Target, bacterial methionine–tRNA ligase: MISIEDFLRVELRVAVIKHAEPHPNADKLLVLKIDAGDGNQERQIVAGIKNYYTPEELIGKQIVIVNNLAPSVIRGVESQGMLLAAKDAEKLAILTTEKNVQPGSGIQ

Starting minibinder, 89 residues: SEEALKELEALQDEFFDELEKSDDPDAGIYMVRVGPMFSGVKQKLENGVNVDVKAFYKKIKEAIKDDEKFQQLFNEMLIAFIEYQEENQ

The predicted pose of the binder on its target:
């Protein structure tokens, strides 16, 4: 069980996928360039959704990311956040906004 | 220490190699989730904080077999990372 204070320490943000490609060193991963409201700078994240999504269908989708994760290097590629997805036994669905909002918008 | 950092890097490479070879369709999700956990430990070690790297690795390997333990470990490490960042601003 977590407190509301613990939950509020996690920064969730909306981002928009601008580019997606296979990870050069991992068959199961995609490298995404996203607009997370950082002005003109695109952010890069690594995502484990390649078995469920093609790069082409991801372009333009609004996603929810954990914004305040430590940057990590995953099989040689830097990742600056993590997208959220729902998963059941057979399906994975990335979390998105039902209506479009500005990149970088907070989640309440 | 430099020795602990080298050990952490070797264990991270080993774990990612295991996940890459795995038949689990979700192995990529695990790679993405544990990456920040390794980065958090690396940052602590770089700042001179003692971390038992082997104990950390055992926790990850045990948790990967149990979805509830994995979620709990991930949440705990995320909160600890945020606290560490706040202290080292």
């Amino acid at each position: 069980m977590i407190s509301i204070e613990d939950f509020l320490r996690v920064e969730l943000r909306v981002a928009v996928i601008k580019h997606a490609e296979p990870h050069p060193n991992a068959d199961k991963l995609l490298v995404l360039k996203i607009d997370a409201g950082d002005g003109n700078q695109e952010r890069q994240i690594v995502a484990g959704i390649k078995n469920y999504y093609t790069p082409e269908e991801l372009i333009g989708k609004q996603i929810v990311i954990v914004n305040n994760l430590a940057p990590s290097v995953i099989r040689g590629v830097e990742s600056q956040g993590m997208l959220l997805a729902a998963k059941d036994a057979e399906k994975l669905a990335i979390l998105t906004t039902e209506k479009n909002v500005q990149p970088g918008s907070g989640i309440q | 220490s430099e020795e602990a950092l080298k050990e952490l890097e070797a264990l991270q490479d080993e774990f990612f190699d295991e996940l890459e070879k795995s038949d689990d369709p979700d192995a990529g999700i695990y790679m993405v989730r544990v990456g920040p956990m390794f980065s958090g430990v690396k940052q602590k070690l770089e700042n001179g904080v003692n971390v038992d790297v082997k104990a950390f690795y055992k926790k990850i390997k045990e948790a990967i077999k149990d979805d509830e333990k994995f979620q709990q470990l991930f949440n705990e490490m995320l909160i600890a990372f945020i606290e560490y960042q706040e202290e080292n601003q």

The target's site combines a hydrophobic patch (Val46, Ala47, Leu69, Met82) with charged residues on a helix (Asp6, Arg9), in loops (Asp27, Lys28, Arg75) and on a strand (Lys87). The binder meets it mainly through helices 1, 2 and 4. All structures and binding effects described here come from computation rather than measurement. Each mutant is compared with the parent sequence, the best design up to that point, and only improvements are carried forward.

## Mutant 1: p.Ser39Pro

Ser39, in binder helix 2, hydrogen-bonds to the backbone of target Pro71 and rests against Ser72. Carrying p.Ser39Pro, the binder is predicted to attach less firmly. Proline only grazes Ser72, and binder Met31 leaves target Arg75. The missing hydroxyl and proline's poor fit within helices probably both contribute.

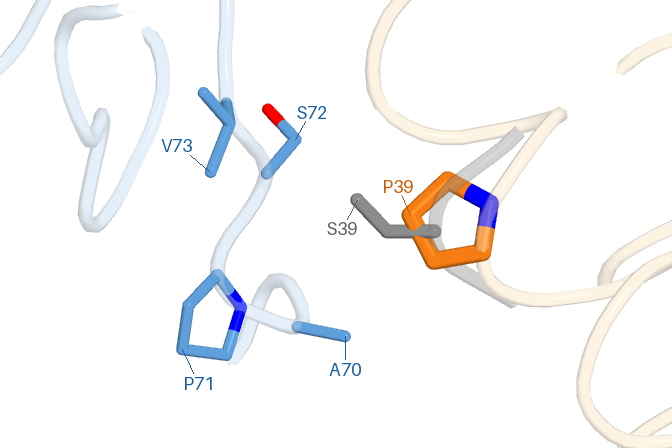
The p.Ser39Pro substitution beside target Pro71 and Ser72, with the old side chain gray, the new one orange and target residues blue. Here and below, any dashes link polar atoms that lie close in one sampled model; the text follows the consensus of the predictions, so the two can differ.

## Mutant 2: p.Gly28Gln

Gly28, in binder helix 2, lightly touches target Lys28, Leu29 and Gly48. Owing to p.Gly28Gln, the modelled complex weakens greatly. No reliable binding arrangement emerges, so crowding by the added side chain is only a plausible explanation.

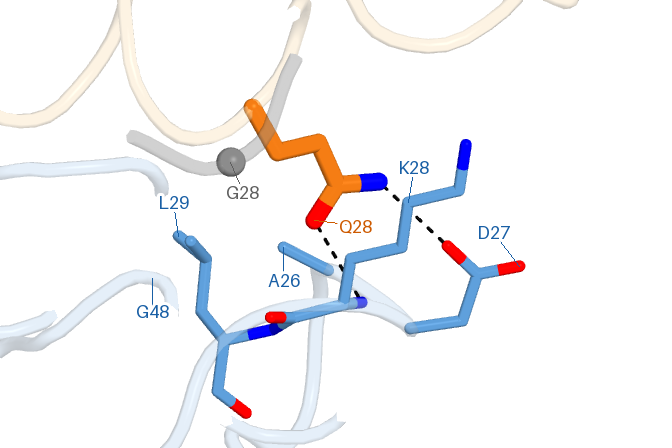
The p.Gly28Gln substitution with target Lys28, Leu29 and Gly48.

## Mutant 3: p.Ile82Ser

Ile82, in binder helix 4, lies against target Arg9. If p.Ile82Ser is introduced, the target is expected to find the binder an essentially unchanged partner. Serine keeps the contact and adds a hydrogen bond to Arg9, perhaps offsetting the lost hydrophobic surface.

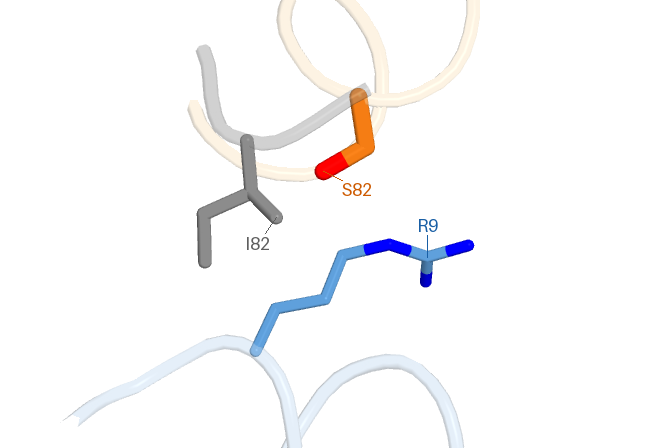
The p.Ile82Ser substitution near target Arg9, with the old binder overlaid on the new pose.

## Mutant 4: p.Asp26His

Asp26, in binder helix 2, hydrogen-bonds to target Tyr52 and forms a salt bridge with Lys87. The prediction for p.Asp26His: no appreciable change in binding. Histidine retains the hydrogen bond and leans on both residues, which may compensate for the salt bridge.

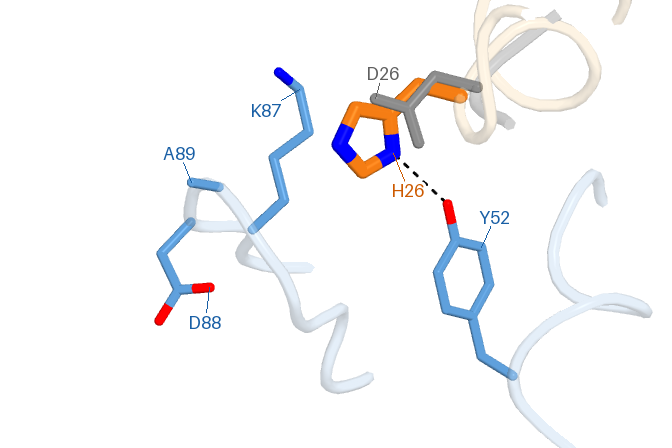
The p.Asp26His substitution with target Tyr52 and Lys87.

## Mutant 5: p.Ile79Val

Ile79, in binder helix 4, contacts target Asp6. Following p.Ile79Val, the complex shows much the same computed binding. The shorter valine makes no lasting target contact, suggesting that this pairing of hydrocarbon and acid contributes little.

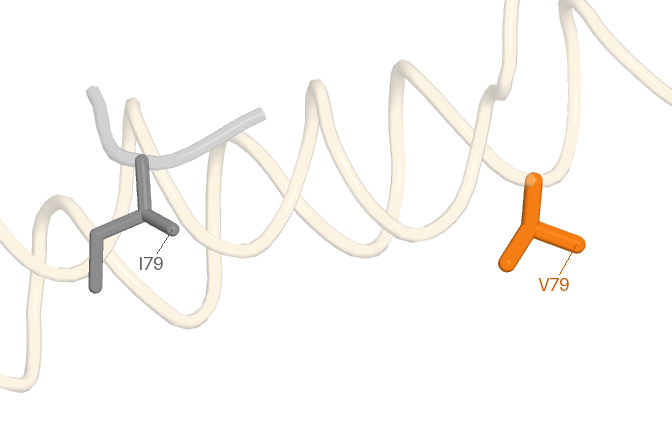
The p.Ile79Val substitution, with the old binder overlaid on the new pose.

## Mutant 6: p.Gly28Val

This substitution returns to binder Gly28, which skims target Lys28, Leu29 and Gly48. Carrying p.Gly28Val, the binder is predicted to attach far less firmly. Again it cannot be placed with confidence. Since polar and hydrophobic replacements fare alike, lack of space is the likely cause.

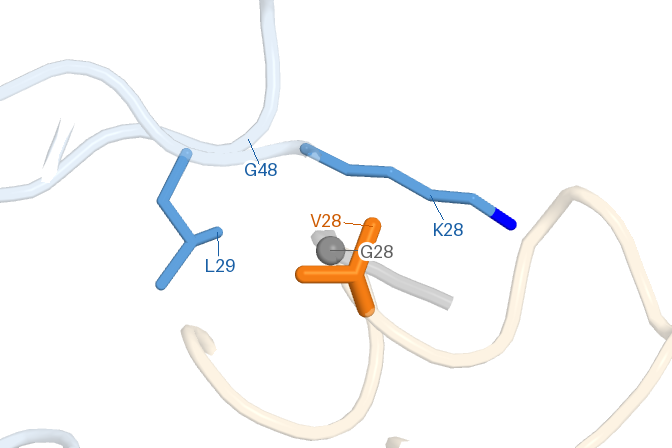
The p.Gly28Val substitution with target Lys28, Leu29 and Gly48.

## Mutant 7: p.Glu83Lys

Glu83, in binder helix 4, lies along target Arg9 and forms a salt bridge with it. Owing to p.Glu83Lys, the modelled complex strengthens, and this mutant becomes the parent sequence. Lysine pairs with target Asp6 while still touching Arg9. The new salt bridge apparently outweighs both the old one and the nearby like charge.

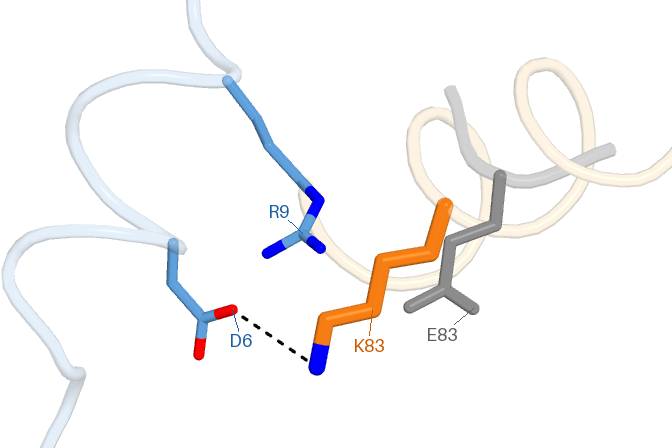
The p.Glu83Lys substitution with target Asp6 and Arg9.

## Mutant 8: p.Gly35Tyr

Gly35, in binder helix 2, makes glancing contact with target Ser72 and Ile74. If p.Gly35Tyr is engineered in, the target is expected to find the binder a looser partner. Tyrosine presses on both residues and hydrogen-bonds to the backbone of target Val73. Despite further gains elsewhere, binder Phe16 loses target Ile74 and Arg75, and binder Met31 also loses Arg75. The ring seems to displace more valuable contacts than it adds.

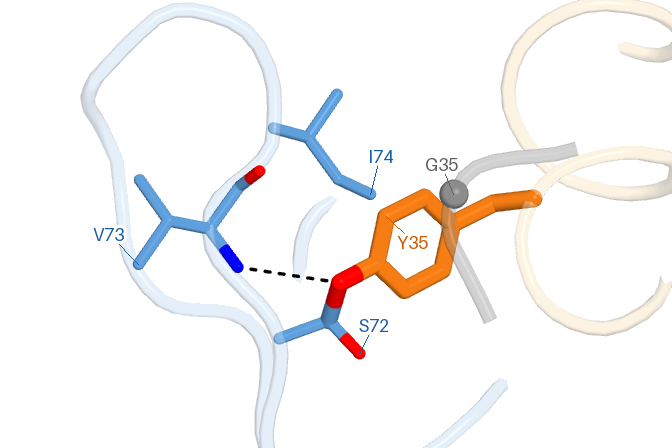
The p.Gly35Tyr substitution with target Ser72, Val73 and Ile74.

## Mutant 9: p.Glu20Tyr/p.Pro36Gln

Glu20, in binder helix 1, touches target Ala26 and hydrogen-bonds to the Asp27 backbone, while Pro36, in helix 2, sits against target Leu69 and Ser72. The prediction for p.Glu20Tyr/p.Pro36Gln: a worse binder. Tyrosine keeps Ala26 but loses the Asp27 bond, and glutamine trades proline's packing for a hydrogen bond to Ser72. Either loss could be responsible.

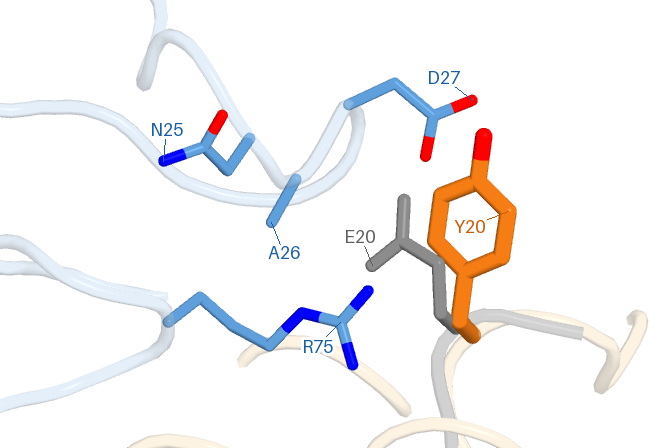
The p.Glu20Tyr substitution with target Ala26, Asp27 and Arg75.

## Mutant 10: p.Leu78Glu

Leu78, in binder helix 4, rests on target Val10. Following p.Leu78Glu, the modelled complex shows impaired binding. Glutamate finds no stable partner, and the salt bridge from binder Asp67 to target Lys87 disappears. A carboxylate, costly to strip of water, probably suits this hydrophobic spot poorly.

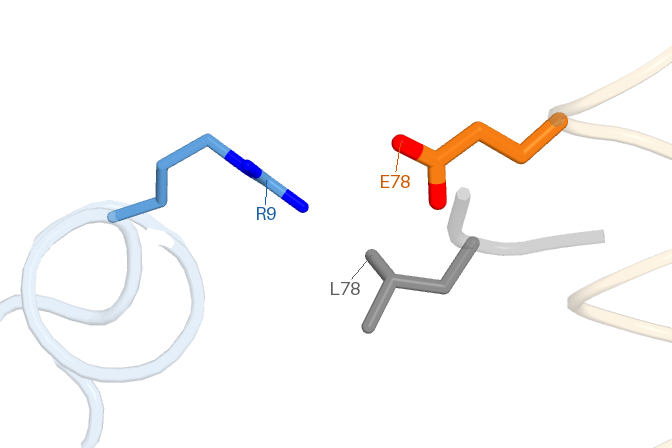
The p.Leu78Glu substitution near target Arg9, with the old binder overlaid on the new pose.

## Mutant 11: p.Asp17Thr

Asp17, in binder helix 1, forms a salt bridge with target Arg75. Carrying p.Asp17Thr, the binder is predicted to hold the target less firmly. Threonine scarcely reaches Arg75, and other contacts lapse, including the bond from binder Glu20 to target Asp27. Binder Asp13 pairs with the arginine instead, but appears to be an inadequate replacement.

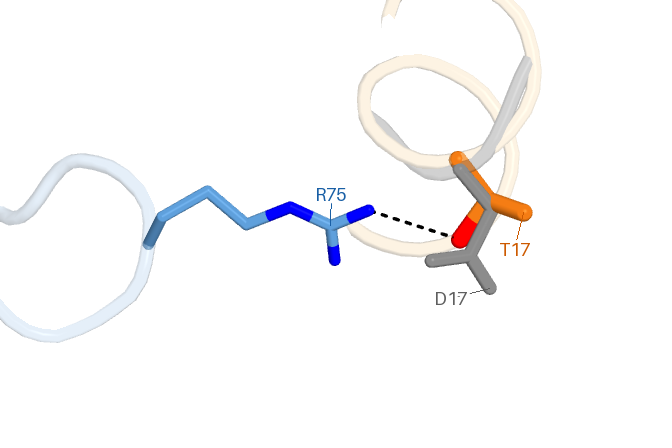
The p.Asp17Thr substitution with target Arg75.

## Mutant 12: p.Asp26Tyr

Binder Asp26 still links target Tyr52 and Lys87. Owing to p.Asp26Tyr, the complex is predicted to strengthen, and tyrosine joins Lys83 in the parent sequence. It lies against Lys87 and hydrogen-bonds to the backbone of target Asp88, while binder Ile29 and Phe81 gain contacts with target Gly48 and Ala70, respectively. As histidine makes little difference here, the charge seems dispensable, and tyrosine's larger, longer side chain may supply the gain.

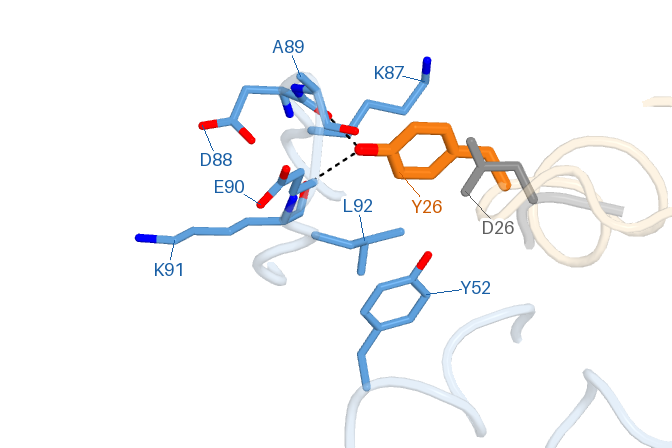
The p.Asp26Tyr substitution with target Tyr52, Lys87 and Asp88.

## Mutant 13: p.Glu20Asp/p.Lys21Val

In binder helix 1, Glu20 contacts target Ala26, Asp27 and Lys28, whereas Lys21 has no steady partner. If p.Glu20Asp/p.Lys21Val is introduced, the target is expected to find the binder a comparable partner. Aspartate preserves the Asp27 backbone bond and pairs with target Arg75, and valine just brushes Lys28. The shorter acid plausibly does glutamate's job, although neither substitution is tested alone.

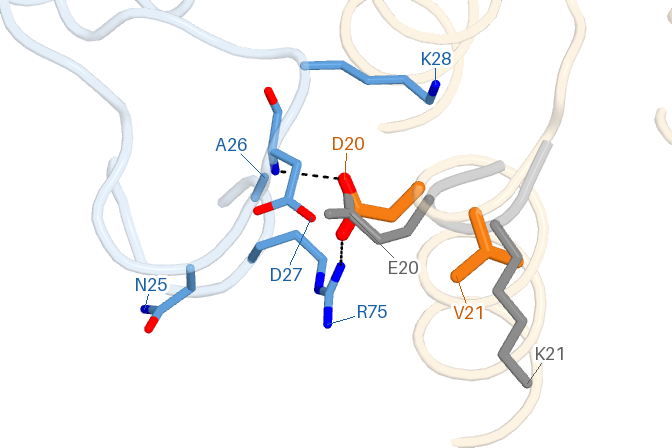
The p.Glu20Asp/p.Lys21Val substitutions with target Ala26, Asp27, Lys28 and Arg75.

## Mutant 14: p.Asp67Pro

Asp67, in binder helix 4, forms a salt bridge with target Lys87. The prediction for p.Asp67Pro: a better binder, which becomes the parent sequence. Proline has no persistent target contact. Binder Ile29 shifts from target Gly48 to Lys87, binder Phe74 gains target Leu69, and binder Tyr26 loses its bond to target Asp88. These exchanges do not clearly explain the result, and an effect on the helix's conformation is possible.

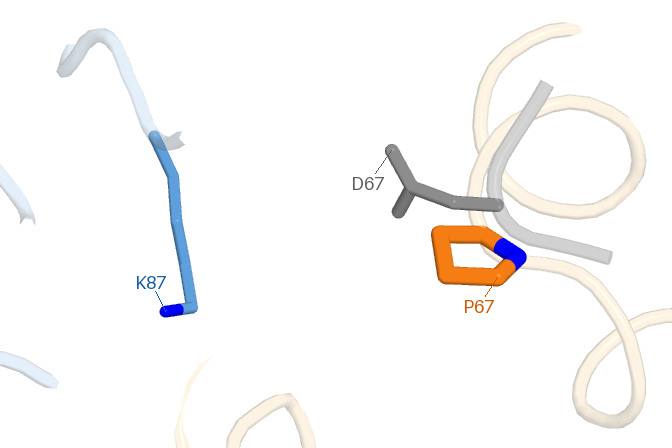
The p.Asp67Pro substitution with target Lys87.

## Mutant 15: p.Val34Gly/p.Leu78Met

Val34, in binder helix 2, makes no regular target contact, while binder Leu78 touches target Val10. Following p.Val34Gly/p.Leu78Met, the complex shows improved computed binding, and both substitutions enter the parent sequence. Glycine likewise lacks a partner, but methionine spans target Val10 and Leu69. A flexible hydrophobic chain may suit this surface where glutamate does not, though the gain cannot be assigned to either substitution alone.

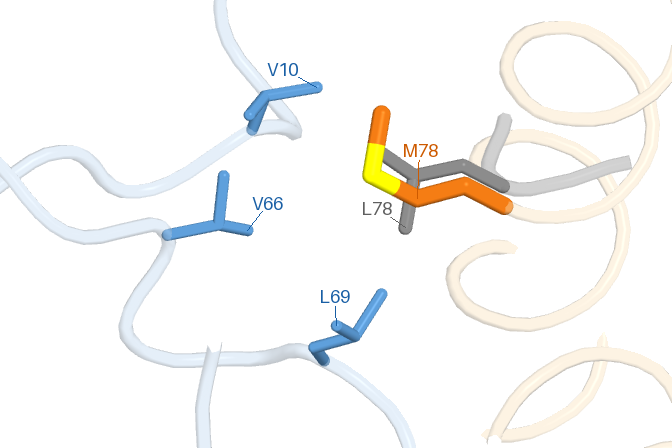
The p.Leu78Met substitution with target Val10, Val66 and Leu69.

## Mutant 16: p.Glu20Leu

Binder Glu20 now forms a salt bridge with target Arg75 alongside its bond to the Asp27 backbone. Carrying p.Glu20Leu, the binder is predicted to attach less firmly. Leucine maintains packing against target Ala26 and Arg75 but can make neither polar interaction. Together with the tyrosine and aspartate mutants, this suggests a preference for an acid, despite the nearby charge of Asp27.

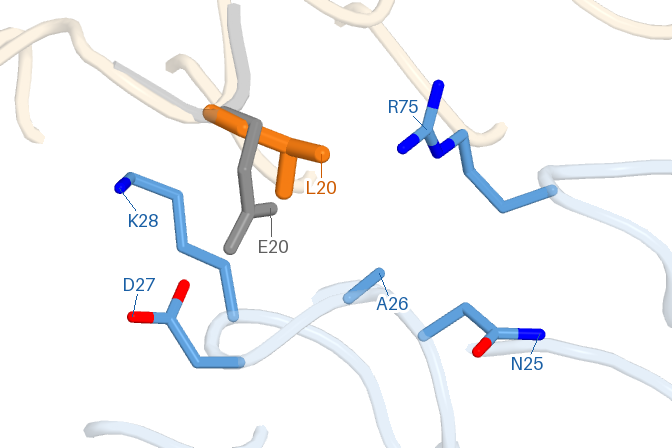
The p.Glu20Leu substitution with target Ala26, Asp27 and Arg75.

## The resulting design and its interface

The best design carries p.Asp26Tyr/p.Val34Gly/p.Asp67Pro/p.Leu78Met/p.Glu83Lys. It is predicted to bind far better than the starting design, with a confidently modelled interface.

Its sequence is: SEEALKELEALQDEFFDELEKSDDPYAGIYMVRGGPMFSGVKQKLENGVNVDVKAFYKKIKEAIKDPEKFQQLFNEMMIAFIKYQEENQ

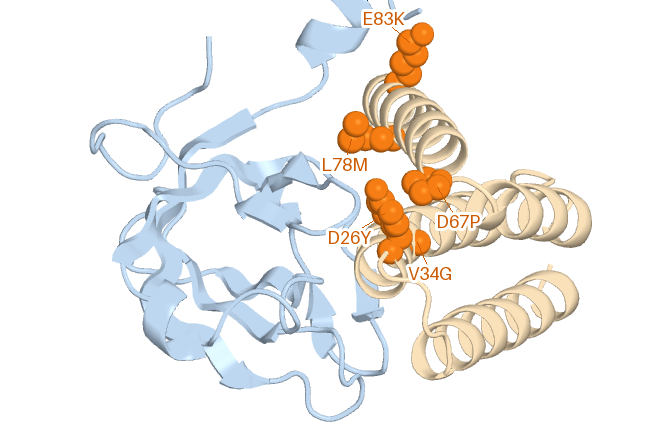
The whole final complex, with the target pale blue, the binder pale orange and side chains that differ from the start as orange spheres.

In the model, binder Val32, Pro36 and Phe74 cover the target's hydrophobic patch, while binder Phe16 and Met31 lie against target Arg75. Around these contacts, the predictions favor acids at binder positions 17 and 20, facing target Arg75 and the Asp27 backbone. In helix 2 they favor tyrosine at 26 against target Lys87, glycine at 28 and 35, and serine over proline at 39. In helix 4 they favor proline at 67, lysine at 83 to reach target Asp6, and a hydrophobic residue at 78, where methionine does best in company with Gly34. Positions 79 and 82 tolerate the smaller residues tried.

The predictions argue most strongly against adding bulk at binder position 28. They also disfavor a large ring at 35, an acid at 78, and loss of the negative charge at 17 or 20.